A phenylalanine sits among lysines and arginines where a helix runs beside strands in the target, a DUF3622 domain-containing protein from Gammaproteobacteria. The binder facing it is a helical miniprotein of 90 residues. All structures here are predicted, and every judgment of binding is computed from them rather than measured.

Target sequence: MAQGKKYDIRVTENDGSWTAEIVRKISTRKTKVTKRQDGFGSEAEAQSWGEETLNSFLQQQVERNQRKAAQRTEREAQALRQAAKAEQKRAERAAAAETDDADYDDYDDEYDD

Starting binder: SEKKIKKKIKKLFAKGFKDALKRAKDDPGKLREALLEGLNEAEDFAHKNHPEAFEIINDFLNRLKDKDTPKEMIEAGEDYREELNELLDQ

Each candidate makes one replacement in the template, meaning the best design so far.

What is the expected affinity change for the E83V candidate? A large decrease. In the binder's fourth helix, Glu83 forms salt bridges with the target's Lys6 and Arg24 and rests against Ile26. With valine, no reliable binding arrangement emerges, plausibly because a short, uncharged side chain cannot pair with those basic residues.

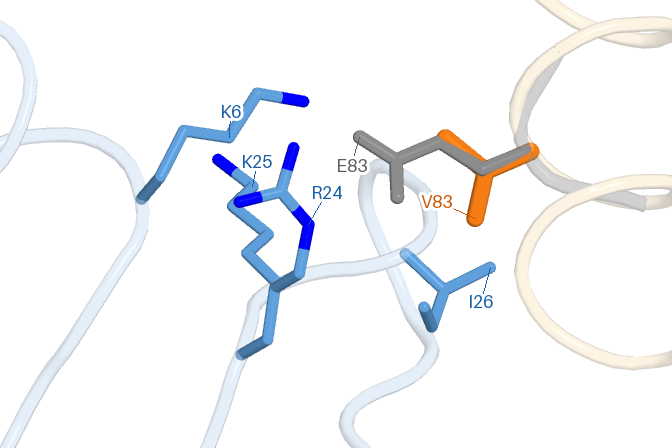
E83V is overlaid on the template's pose, with the old side chain gray, the new one orange, and target Lys6, Arg24, Lys25 and Ile26 blue. Each close-up shows one of several predicted models, with close polar atoms joined by dashes; the text follows the consensus of the predictions, so the two can differ.

Would H47W be a step backward for this binder? Yes, predicted binding worsens sharply. His47, in the binder's second helix, lies against target Arg72. The tryptophan candidate cannot be placed with confidence, so crowding by the larger ring is only a possible explanation.

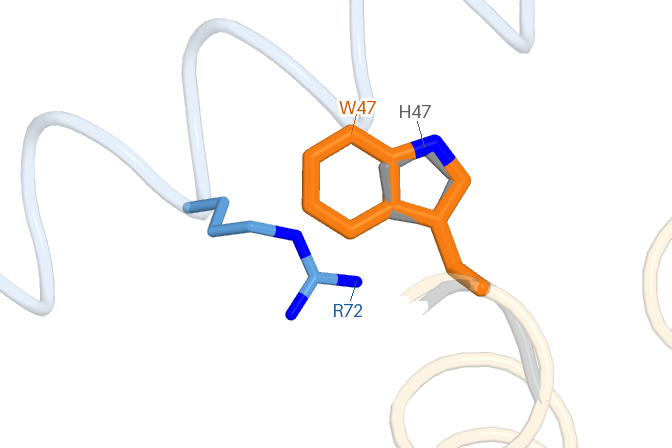
H47W is superimposed on the template's pose beside target Arg72.

Verdict on L61T? Strongly detrimental, by prediction. Leu61, in the binder's third helix, only grazes target Arg64, yet threonine leaves the complex uncertain. So slight a contact does not explain the loss, though threonine's lower helix propensity might contribute.

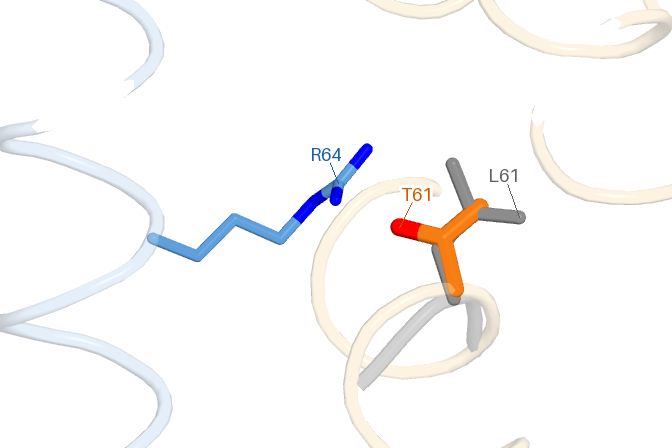
L61T is laid onto the template's pose near target Arg64.

How is affinity expected to change with L36D? It increases. Leu36, in the binder's second helix, hardly reaches target Arg64, whereas aspartate forms salt bridges with both Arg64 and Lys68. Other contacts shift too, and binder Lys65 no longer sits close to the like charge of target Arg67. A side chain more polar than leucine probably suits these charged surroundings. This candidate becomes the template.

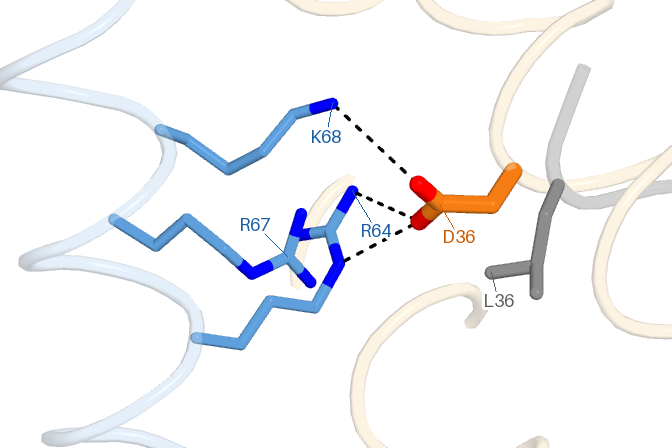
L36D appears with target Arg64, Arg67 and Lys68.

Would E83A set the binder back? Yes, modelled binding is far weaker. In the template, Glu83 pairs with target Arg24 and leans on Ile26. Alanine loses the salt bridge and merely brushes Ile26, while binder Tyr80 stops packing against Arg24. The loosened hold on that arginine is the likely cost.

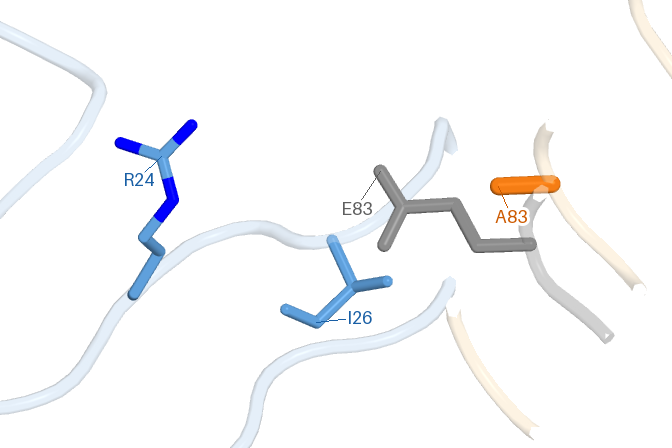
E83A is shown beside target Arg24 and Ile26.

What is the computed verdict on N62F? Highly detrimental. Asn62, in the binder's third helix, touches target Gln61 and hydrogen-bonds to Asn65. Phenylalanine instead spreads across Gln60, Gln61 and Arg64. New polar contacts appear elsewhere, but binder Leu61, Arg63 and Lys65 each lose packing, which suggests that the ring displaces its neighbours.

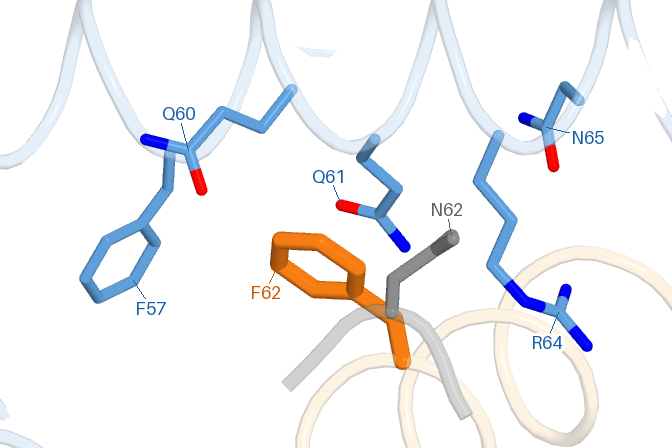
N62F is drawn among target Phe57, Gln60, Gln61, Arg64 and Asn65.

What does L61W do to predicted affinity? It lowers it greatly. The template's Leu61 now packs against target Arg64, and tryptophan yields no dependable pose. Since both a smaller polar residue and a larger aromatic one fare badly, the position may need leucine's particular shape.

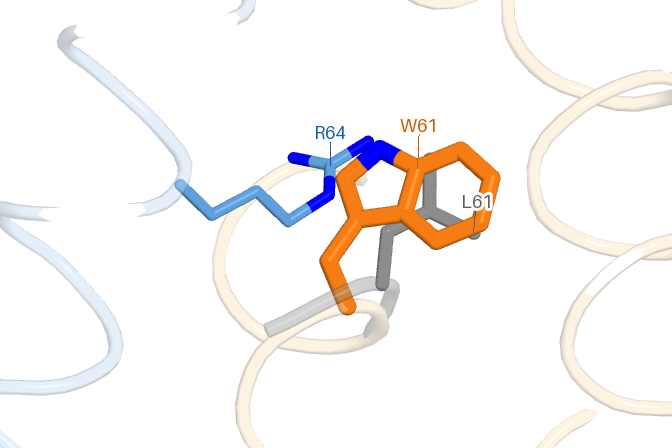
L61W is overlaid on the template's pose next to target Arg64.

Is N62K a step backward? Yes, a long one in predicted binding. Binder Asn62 meets target Gln61 and Asn65, but the lysine candidate has no trustworthy placement. Lysine may, like phenylalanine, be too large here, and its positive charge could also repel target Arg64.

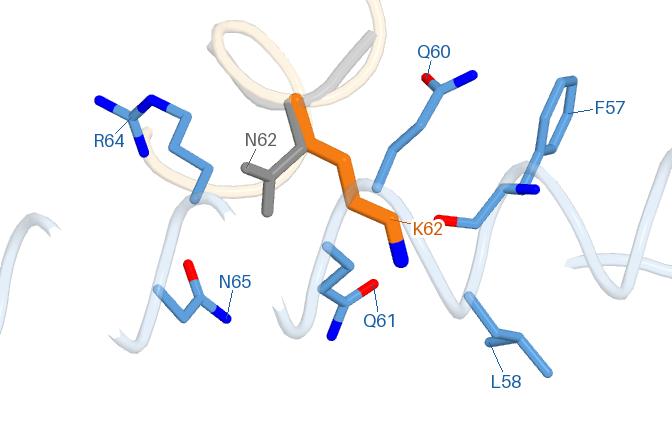
N62K is set on the template's pose with target residues including Gln61, Arg64 and Asn65.

Verdict on N58I? Neutral, as modelled. Asn58, in the binder's third helix, hydrogen-bonds to target Asn65, while isoleucine rests on Gln61. Binder Asn62 also loses its bond to Asn65, but binder Glu43 gains a salt bridge to target Lys68, and binder Glu55 a hydrogen bond to target Gln61. Gains and losses appear to cancel, and the template keeps Asn58.

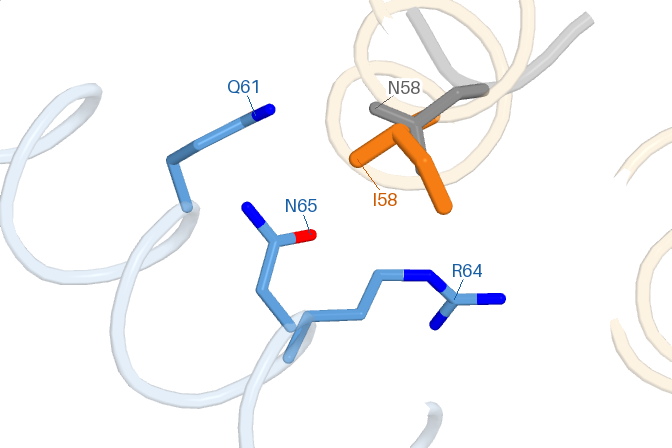
N58I appears alongside target Gln61, Arg64 and Asn65.

What affinity change is expected from K65H? A steep drop. Lys65, in the binder's third helix, lies against target Gln60, and with histidine the binding arrangement is unresolved. A short, stiff ring may be a poor substitute for the flexible chain, but the contacts leave the cause open.

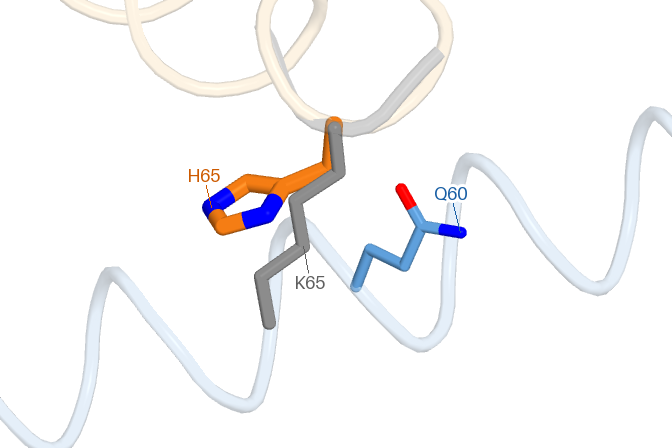
K65H is superimposed on the template's pose by target Gln60.

Would the binder lose ground with E83Y? Yes, computed binding worsens greatly. Tyrosine keeps glutamate's contact with target Ile26 and reaches Lys30, but the salt bridge to Arg24 disappears, as does binder Tyr80's packing on that arginine. Extra surface contact apparently cannot make up for the charge.

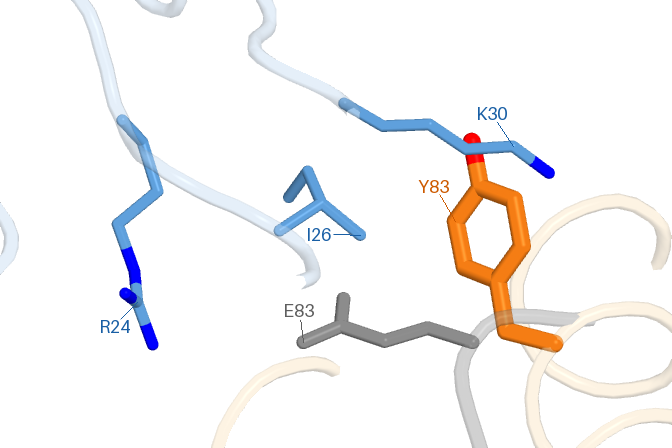
E83Y is shown with target Arg24, Ile26 and Lys30.

How is E83F judged? Severely detrimental in the prediction. Phenylalanine cannot reproduce binder Glu83's salt bridge to target Arg24, and no convincing pose is found. Valine, alanine, tyrosine and phenylalanine span a wide range of sizes, so the missing carboxylate is their likeliest shared fault.

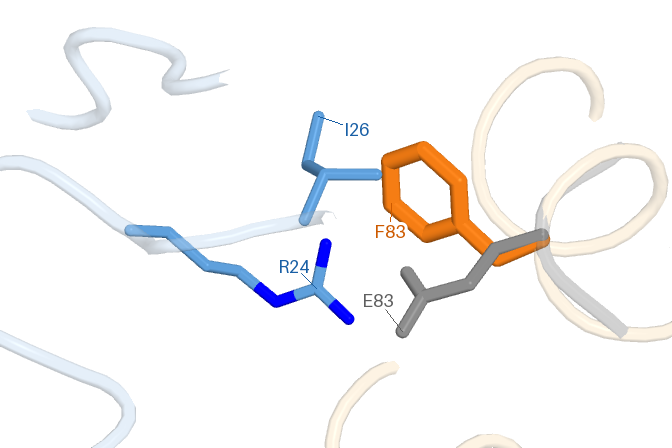
E83F is laid onto the template's pose near target Arg24 and Ile26.

What is the expected affinity change for R63E? An increase. Arg63, in the binder's third helix, packs against target Tyr7 and Phe57 and hydrogen-bonds to the Phe57 backbone. Glutamate still touches Phe57, adds Thr34, forms a salt bridge with Arg24, and takes over from binder Asp59 in hydrogen-bonding to Tyr7. Reversing the charge plausibly suits a patch that already holds an arginine. Glu63 joins Asp36 in the template.

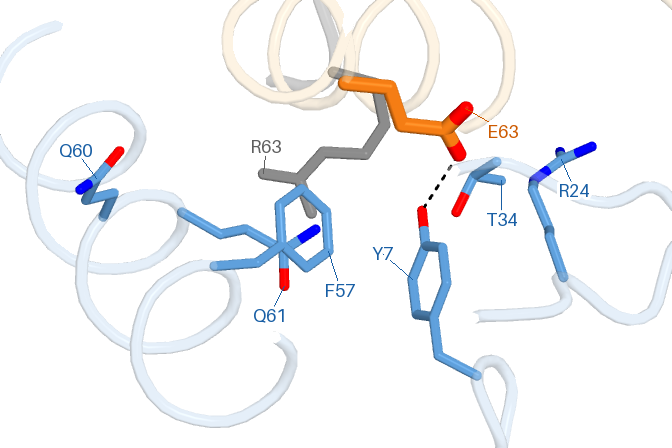
R63E is drawn with target Tyr7, Arg24, Thr34, Phe57, Gln60 and Gln61.

Would D66L be a step backward? No, it is a predicted step forward. Asp66, at the end of the binder's third helix, contacts target Lys35 and Phe57. Leucine retains both, preserves the backbone hydrogen bond to Lys35, and adds packing against Thr34. A nonpolar side chain probably sits better beside the aromatic ring and the lysine's hydrocarbon stem. Leu66 is carried forward.

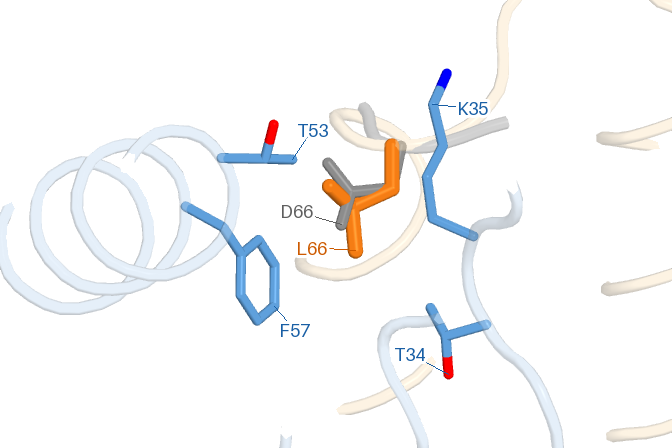
D66L appears among target Thr34, Lys35, Thr53 and Phe57.

Verdict on D36Y? Neutral for computed binding. Binder Asp36's salt bridge to target Arg64 gives way to a glancing touch from tyrosine. New salt bridges, from binder Glu43 to target Arg72 and from binder Glu72 to target Lys35, may compensate. The charge at position 36 thus seems dispensable in this setting, though the template retains aspartate.

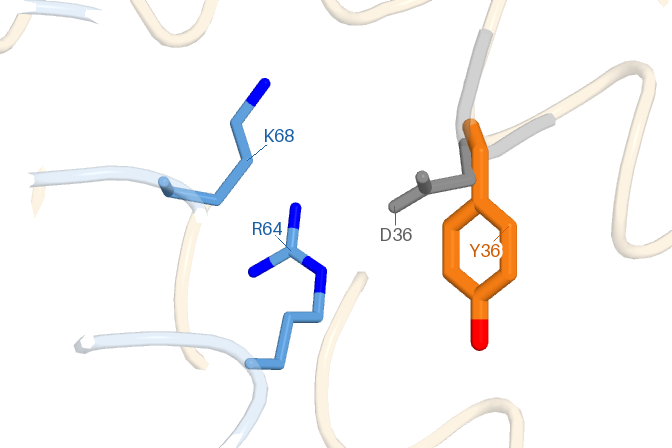
D36Y is shown next to target Arg64 and Lys68.

What change in affinity is predicted for N62S? None to speak of. Serine keeps asparagine's contacts with target Phe57 and Gln61 but drops the hydrogen bond to Asn65. Binder Glu63 loses its salt bridge to target Arg24, while binder Asp59 gains packing there. Taken with phenylalanine and lysine, this suggests that compactness matters more at position 62 than the hydrogen bond. The template is unchanged.

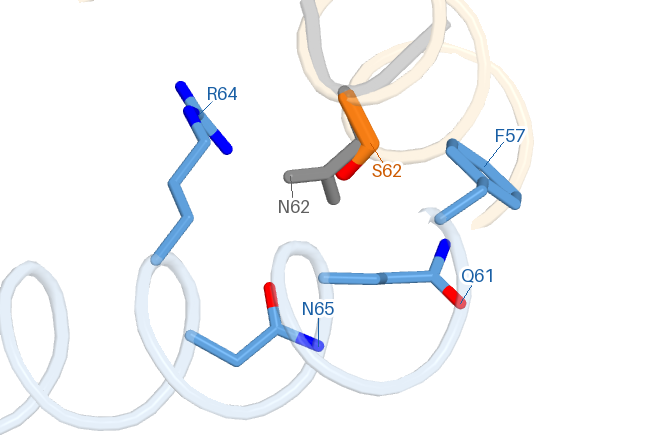
N62S is drawn beside target Phe57, Gln61, Arg64 and Asn65.

The best design overall combines L36D, R63E and D66L. Its interface is modelled with confidence, and it is predicted to bind far better than the starting binder.

Final binder: SEKKIKKKIKKLFAKGFKDALKRAKDDPGKLREALDEGLNEAEDFAHKNHPEAFEIINDFLNELKLKDTPKEMIEAGEDYREELNELLDQ

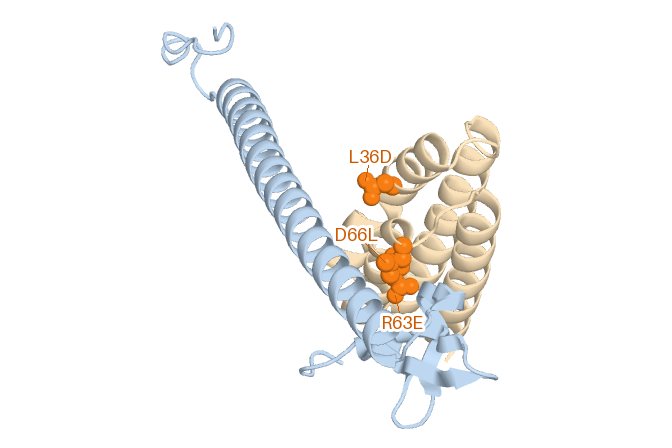
The whole final complex shows the target in pale blue and the binder in pale orange, with side chains that differ from the start as orange spheres.

Against this target, the predictions favor an acidic binding face with nonpolar packing beside target Phe57. On the binder, that means glutamate at 83 for target Arg24, glutamate at 63 near target Tyr7 and Arg24, and leucine at 66 against target Thr34, Lys35 and Phe57. Binder Glu43, Asp44, Asp59, Asp68 and Asp79 make further salt bridges, although no candidate tests them.

Along the target's helix, the predictions favor keeping binder His47, Leu61 and Lys65, with a compact polar residue such as asparagine or serine at 62. There is more freedom at 36, where aspartate and tyrosine fare alike, and at 58, which accepts asparagine or isoleucine. They argue against an uncharged residue at 83, a bulky or long one at 62, tryptophan at 47, threonine or tryptophan at 61, and histidine at 65.